Minibinder design against a DUF6966 domain-containing protein

The target is a DUF6966 domain-containing protein from the Terrabacteria group: MDYYLQALQTMHYILNSQNDPNAWFENWVKWISKDITDWEFRQNTDHHIRAYGGMGSFNDLPQIRGGNGNYSIIFDLLRSFCYRFAHLYGKVNKPLDELEEEILHDICNADYQPYKVVNEQVTDYLRAGTLLKNIDVIR

Starting binder: ISDLEYAEYKLHRLLSEAKRTGDPKLKKQAELYEEALEALKKKDLKKVDKILKEMYDYAKKNGLDNNAGQLRIIRNVIAKEMQ

Computed backbone of the complex, before any changes:
Amino acid sequence: MDYYLQALQTMHYILNSQNDPNAWFENWVKWISKDITDWEFRQNTDHHIRAYGGMGSFNDLPQIRGGNGNYSIIFDLLRSFCYRFAHLYGKVNKPLDELEEEILHDICNADYQPYKVVNEQVTDYLRAGTLLKNIDVIR
Amino acid sequence: ISDLEYAEYKLHRLLSEAKRTGDPKLKKQAELYEEALEALKKKDLKKVDKILKEMYDYAKKNGLDNNAGQLRIIRNVIAKEMQ
């Protein structure tokens, strides 16, 4: 399973887990569900690209909670990955695997020691194709 | 993690991206990220927000909508901590 699909599925799960009294996350759960369908069946990222920019955009969500405090970091990493992948896919002459690995490397190279272990676990699970399955055991 | 730890993590990530980017508009922000991190270590939240606002205004002026959104996430966290 490629990294973009795993990232979309994992963000979908995290958004669904949020306490959402004002329905801020419900609409984005639906948005990401369409992004997953567009990618799986059409290899298209245009709908995801439209999530960004401006007030009320995907970058204007309330802070993500849960996962023993790790969901916020994991979600931020995955959102940054998906943004860059969606904008570059089909724009550069690179194999899918190479593009995804370059983006992951660049984003995870924030060498901030307190969260290095979380970032390494996310990276390892992405490479194994098992990120969503293991999201709640990340420490 | 605390909200301030998250803000620090995100500032470090944005600094790393600013240093690695080929976009000169984003590269210019690296010094401001370093200043914001220095202020955050001193827990001078008013100064952190002032620097982030300058960066946000720059990002909006230059059409850097994703960068502006990333900065807004941090500003929202900082604003909540100042209450």

However plausible they look, the structures and binding effects described here are all computed predictions, not measurements.

Step 1 makes R20S+I73L, in helices 1 and 4 of the starting binder, which is the first reference (the best design so far). That binder cannot be placed reliably on the target, so neither old residue has assignable contacts. With R20S+I73L in place, the binder is predicted to underperform the reference. Its placement is also uncertain, leaving no structural explanation.

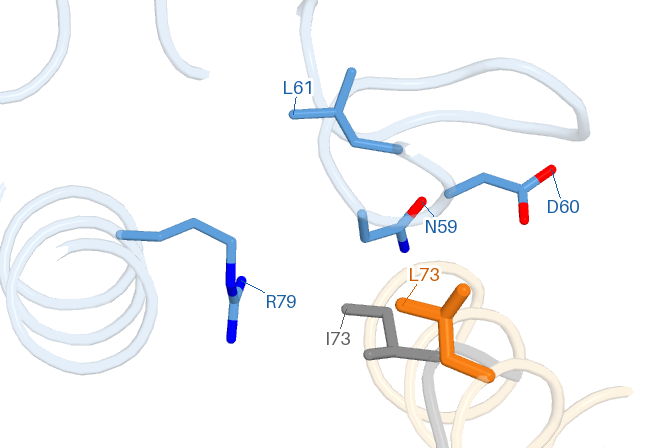
Binder I73L with target N59, D60, L61 and R79; close-ups show the old side chain in gray, the new one in orange and target residues in blue. Each close-up shows one of several predicted models, with close polar atoms joined by dashes; only those that persist from model to model count as bonds in the text.

Step 2, N66W+N67G, replaces two loop asparagines whose contacts are likewise unknown. When you put these mutations into the binder, predicted affinity rises, and the variant becomes the reference. A defined pose appears, with W66 lying against target Y52, N59, R79, S80 and Y83, while G67 has no consistent partner. The broad indole ring plausibly anchors the loop and glycine may help it turn, though the two changes arrive together.

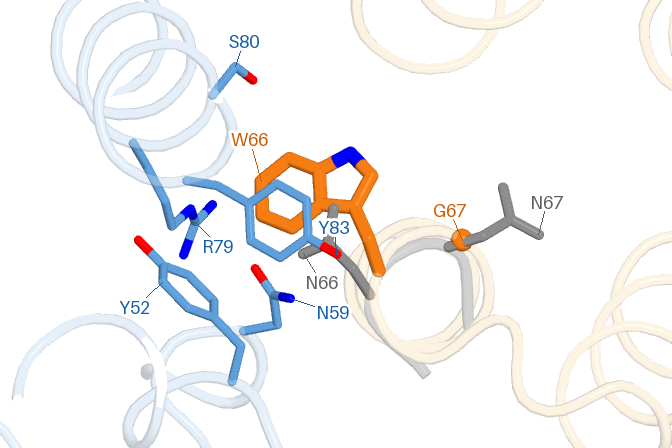
Binder N66W+N67G with target Y52, N59, R79, S80 and Y83.

Step 3 is E8L, at a helix 1 glutamate that grazes target Y112. For this variant, modelled binding deteriorates sharply. The pose is no longer reliable. So faint a contact hardly explains the loss, although leucine may be a poor fit for a partly exposed position.

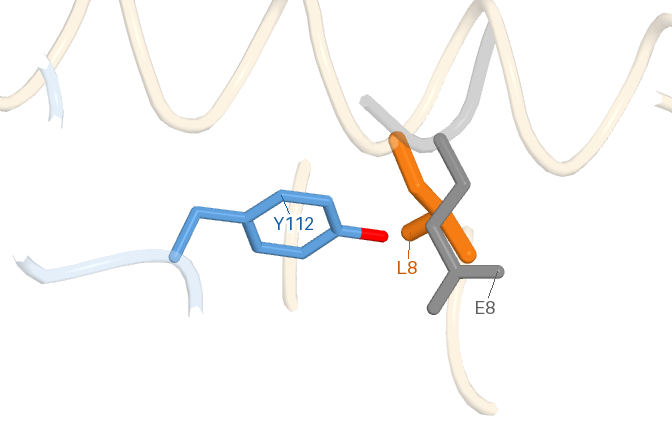
Binder E8L beside target Y112.

Step 4, E8N+Q70E, changes the same glutamate and a helix 4 glutamine that hydrogen-bonds to target N59. This binder is a much weaker predicted hit than the reference. It has no settled placement. Glutamate lacks the hydrogen-bond donor of glutamine, and E8N, like E8L, removes a negative charge, so either mutation could contribute.

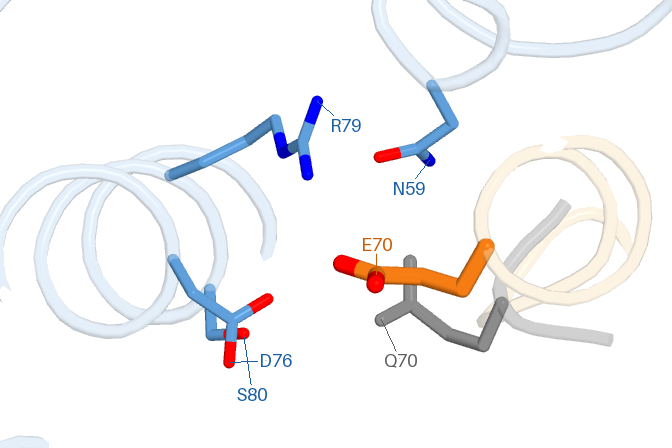
Binder Q70E with target N59, D76, R79 and S80.

Step 5, W66A, replaces the loop tryptophan that rests against target Y52, N59, R79, S80 and Y83. The prediction places W66A far below the reference. The defined pose disappears even though G67 remains. This isolates the tryptophan as important at this stage, probably because a methyl group cannot cover the same surface.

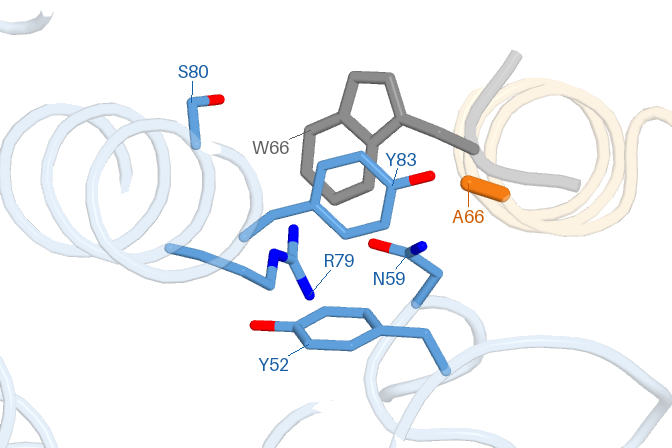
Binder W66A with target Y52, N59, R79, S80 and Y83.

Step 6 is K10Y+K80W. K10 in helix 1 lies against target D76 in a salt bridge, while K80 in helix 4 sits near the similarly charged target R65. Edited this way, the binder is expected to bind far less strongly. No dependable pose remains. Losing the salt bridge may outweigh any relief from repulsion, or the bulky rings may fit poorly.

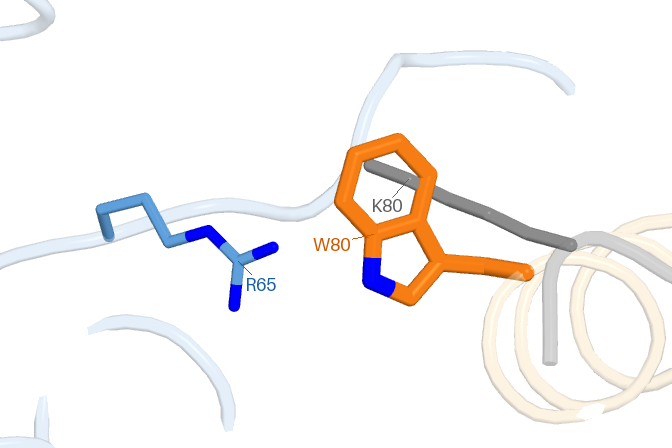
Binder K80W near target R65, with the variant laid onto the earlier design's pose.

Step 7, H12P+S16A, alters helix 1, where H12 leans on target Y112 and S16 brushes target A110 and D111. With both in place, the binder is predicted to fall far short of the reference. Its position becomes uncertain. Proline is a likely culprit because it breaks helical hydrogen bonding, but it is not tested alone.

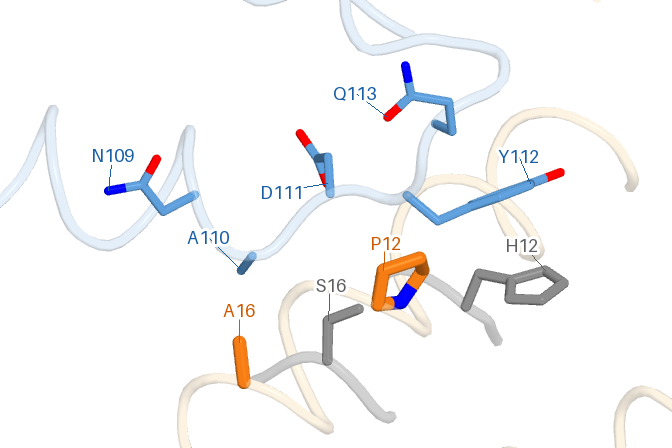
Binder H12P+S16A laid onto the earlier design's pose, with target N109, A110, D111, Y112 and Q113.

Step 8, K10H+K80W, returns to the lysines near target D76 and R65. When you put this pair into the binder, computed affinity falls steeply. The pose is again unresolved. Histidine, mostly uncharged at neutral pH, would be a poor salt-bridge partner, much like tyrosine. Both K10 variants also carry K80W, however, so the cause stays ambiguous.

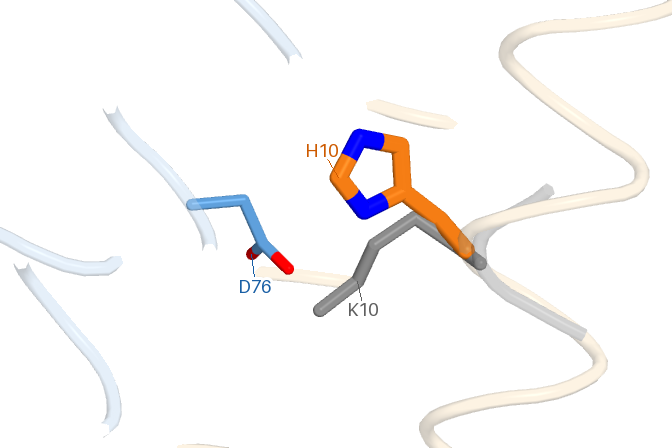
Binder K10H beside target D76.

Step 9 is I1T+H12Y. The binder's N-terminal I1 contacts target I73 and Y115, and H12 contacts target Y112. Predicted binding deteriorates for this variant. It cannot be positioned reliably. Threonine offers less nonpolar surface than isoleucine, and tyrosine may crowd the space that histidine occupies.

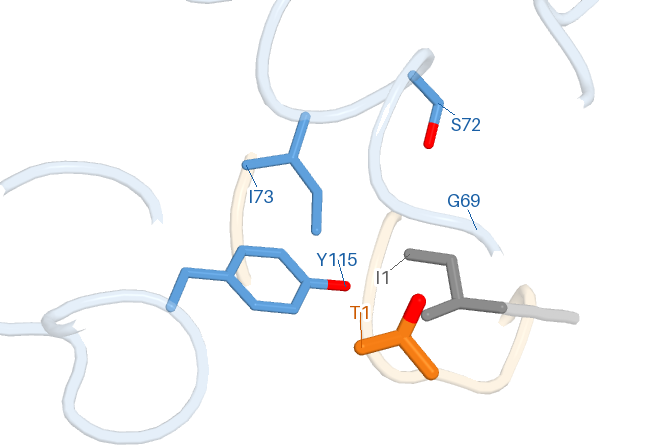
Binder I1T with target G69, S72, I73 and Y115.

Step 10, D3Y, replaces a helix 1 aspartate that forms a salt bridge with target R65. The resulting binder is a weaker predicted hit than the reference. Y3 lies against target Q63 and R65 and hydrogen-bonds to the latter, while binder I1 gains contact with target G69. These additions apparently do not make up for the lost charge pair.

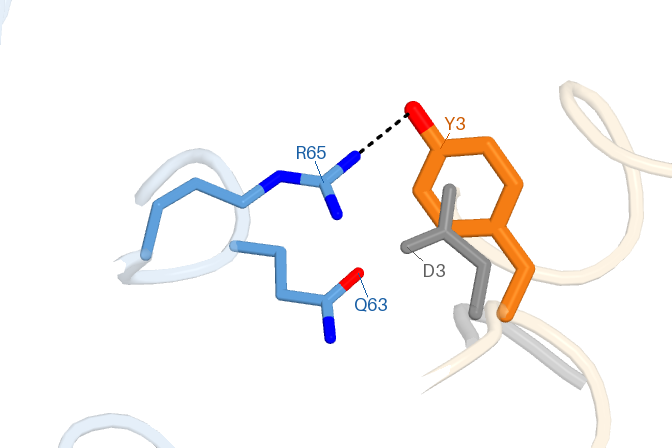
Binder D3Y with target Q63 and R65.

Step 11, D3L+Y9Q, changes that aspartate and a helix 1 tyrosine nestled among target I73, D76, Y112 and Y115. Modelling places the pair far below the reference. No trustworthy pose emerges. Leucine cannot pair with the charge on target R65, and glutamine lacks a ring to fill the largely nonpolar patch, so both may cost something.

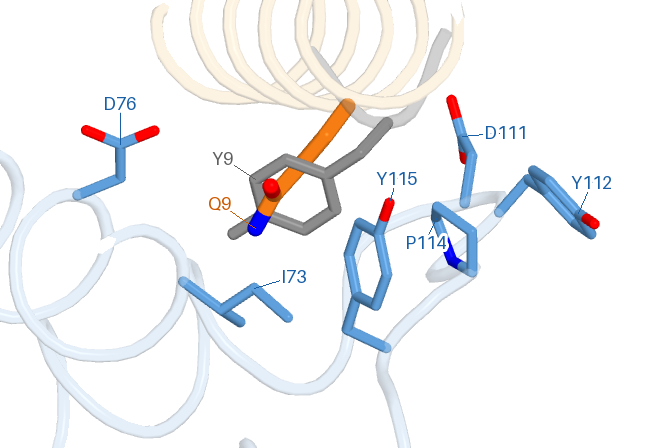
Binder Y9Q with target I73, D76, D111, Y112, P114 and Y115.

Step 12 is E5D+Y6F in helix 1, where E5 skims target Y115 and Y6 sits against target Q63 and S72. With these mutations, the binder is expected to bind much less strongly. Its placement is lost despite the conservative chemistry. The reach of the glutamate or the tyrosine hydroxyl may matter, but the contacts do not show why.

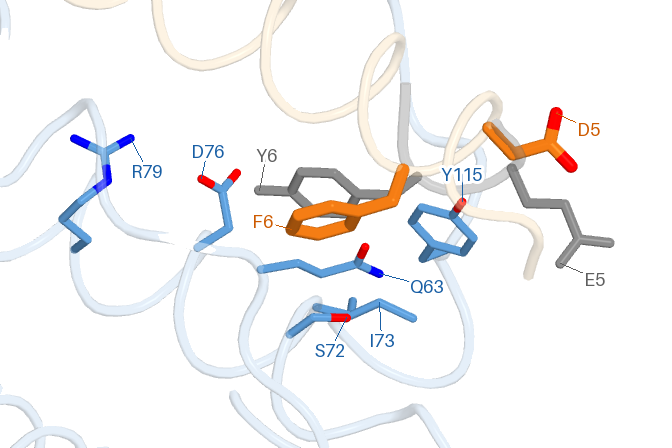
Binder E5D+Y6F with target Q63, S72, I73, D76, R79 and Y115.

Step 13, E5R+E17Q, changes the glutamate near target Y115 and another in helix 1 that has no regular partner. With both in place, the binder underperforms the reference by a wide predicted margin. The pose becomes indefinite. The old contacts explain little, though a more positive helix may be unfavorable near the target's arginines.

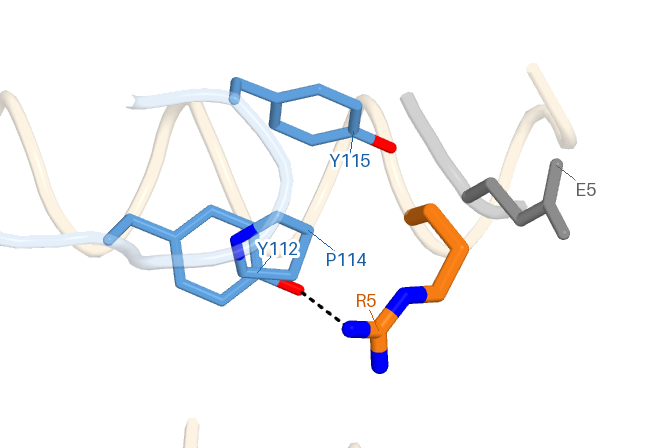
Binder E5R with target Y112, P114 and Y115.

Step 14, W66A+I73K, replaces the tryptophan on the target's Y52 and Y83 patch, along with the binder's I73, which touches target N59. When you introduce both, predicted affinity drops heavily. The binder finds no clear position. W66A alone already does this, so the step shows only that I73K does not rescue it.

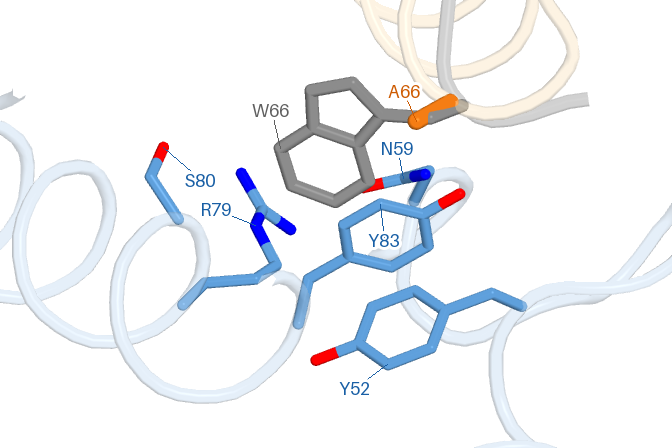
Binder W66A laid onto the earlier design's pose, with target Y52, N59, R79, S80 and Y83.

Step 15, A68F, enlarges a loop alanine that has no lasting target contact. For this variant, predicted binding improves, and it becomes the reference. F68 only grazes target D60, but the pose shifts. The binder's I1 backbone now hydrogen-bonds to target Q63 and R65, and D3 bonds to target Q63. Meanwhile I1 leaves target I73 and Y115, and K10 loses its close packing with target D76. The gain probably owes more to this repositioning than to direct contact by the ring.

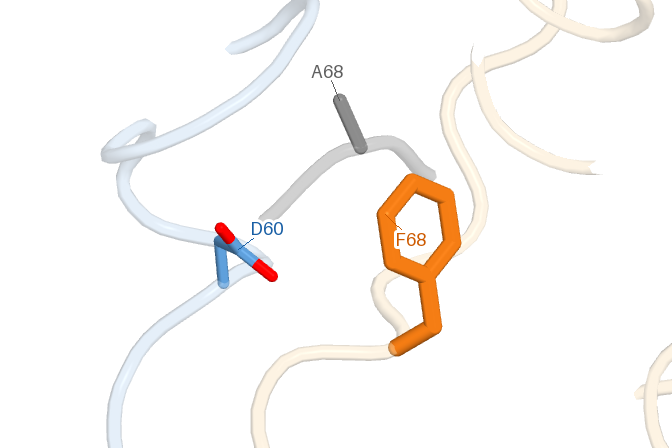
Binder A68F beside target D60, with the old binder laid onto the new pose.

Step 16 is Y56S+I73Y. Y56 in helix 3 lightly touches target G54 and M55, and binder I73 now rests on target P62. This binder is a far stronger predicted hit than the reference and replaces it. S56 just reaches target M55, while Y73 keeps the proline contact and adds a hydrogen bond to target R65. In helix 1, Y9 gains a hydrogen bond to target D76 and contact with target P114, and R13 meets target Y112. The bonds from I1 to target R65 and from D3 to target Q63 disappear, as does R20's contact with target D106. Tyrosine plausibly suits position 73 by offering both a ring and a hydroxyl, but its share cannot be separated from that of Y56S.

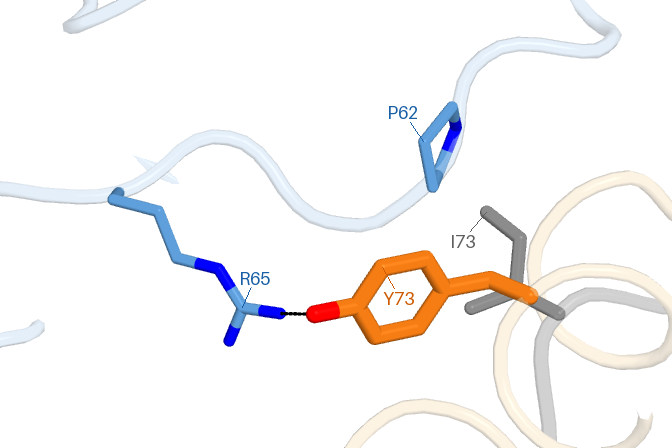
Binder I73Y with target P62 and R65.

Step 17 is S16T+E17D in helix 1. In the current pose, S16 hydrogen-bonds to target D111 and E17 forms a salt bridge with target R84. The calculation puts the variant far below the reference. Both new residues engage target Y112 instead, T16 by packing and D17 by a hydrogen bond. Binder Y6 and R13 gain contacts with target D76, but Y9 loses target Y112 and P114, and K19 loses its salt bridge with target D111. Aspartate may be too short to reach the arginine, and branched threonine may disturb the helix.

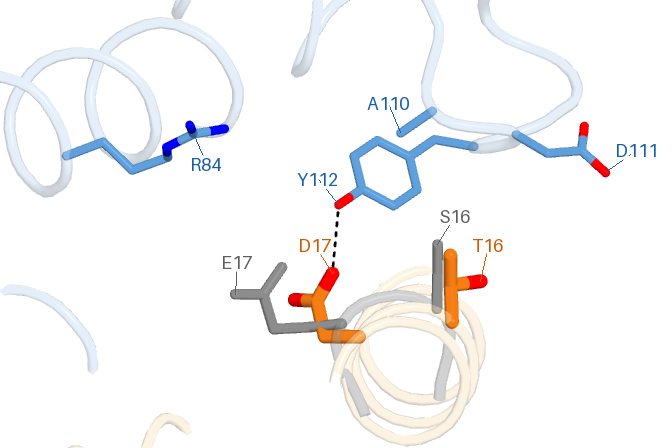
Binder S16T+E17D with target R84, A110, D111 and Y112.

Step 18, L64Y+F68H, alters the loop, where L64 brushes target G54 and the F68 backbone hydrogen-bonds to target D60. So edited, the binder is predicted to bind far less strongly. Neither new residue holds a target contact, and binder E5 loses a hydrogen bond to target Y115. The original hydrophobic side chains may help shape the loop so that its backbone can meet the target.

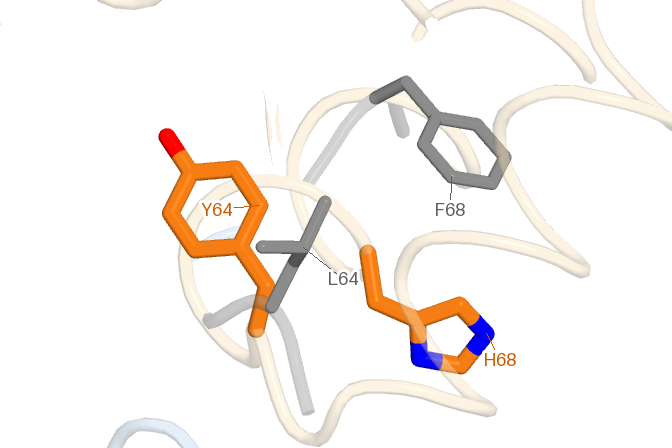
Binder L64Y+F68H, with the old binder laid onto the new pose and no target residue close enough to draw.

Step 19 is D65M+G67H in the same loop. D65 lies against target Y52 and Y83, and hydrogen-bonds to that Y83 and the target's G53 backbone. The backbones of D65 and G67 both bond to target N59. With these mutations in place, the binder is predicted to underperform the reference. The pose shifts, leaving M65 just touching target Y83 and H67 without a consistent partner. Binder D3, R20 and W66 regain contacts with target Q63, D106 and Y52, respectively, but Y9 and R13 lose what they gained in step 16. Methionine cannot reproduce the aspartate's polar network, and histidine may restrict a turn that glycine allows.

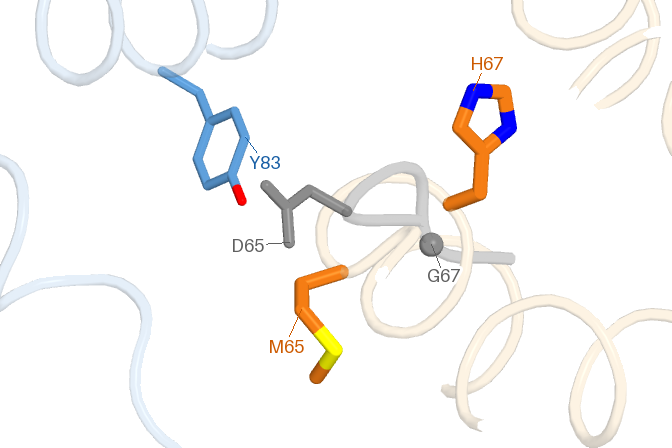
Binder D65M+G67H with target Y83, the old binder laid onto the new pose.

The best design overall comes from step 16 and carries Y56S+N66W+N67G+A68F+I73Y. It is predicted to bind far better than the start, with a confidently modelled interface.

Final binder: ISDLEYAEYKLHRLLSEAKRTGDPKLKKQAELYEEALEALKKKDLKKVDKILKEMSDYAKKNGLDWGFGQLRYIRNVIAKEMQ

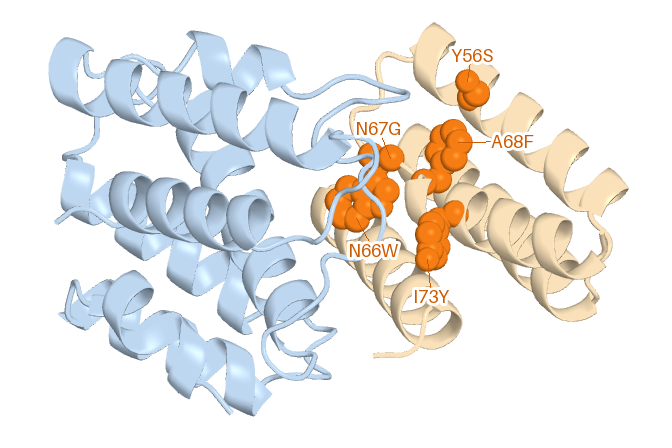
The whole final complex, with the target in pale blue, the binder in pale orange and side chains that differ from the start as orange spheres.

The predictions favor a binder that combines aromatic packing with matched charges along helix 1. Y9 covers target I73, D76, Y112, P114 and Y115, flanked by Y6 on target Q63 and S72 and by H12 on target Y112. Acidic D3 and E17 pair with target R65 and R84, basic K10 and R13 with target D76, and K19 with target D111. E5 and S16 supply hydrogen bonds to target Y115 and D111. Single mutations support keeping D3 and E8, whereas the case for the others rests on paired mutations or modelled contacts.

In the loop and helix 4, the predictions favor aspartate at 65, glycine at 67 and phenylalanine at 68, with the backbone through G69 bonding to target N59 and D60. Polar Q70 meets the target's Q63 backbone, basic R72 pairs with target D60, and a tyrosine at 73 spans target P62 and R65. W66 is needed for the earlier pose, although it is not among the final pose's steady contacts. The changes to avoid, by these predictions, are trading salt bridges for bulk, shortening the helix 1 glutamates, putting proline in that helix, and replacing the loop residues that appear to hold its backbone against the target.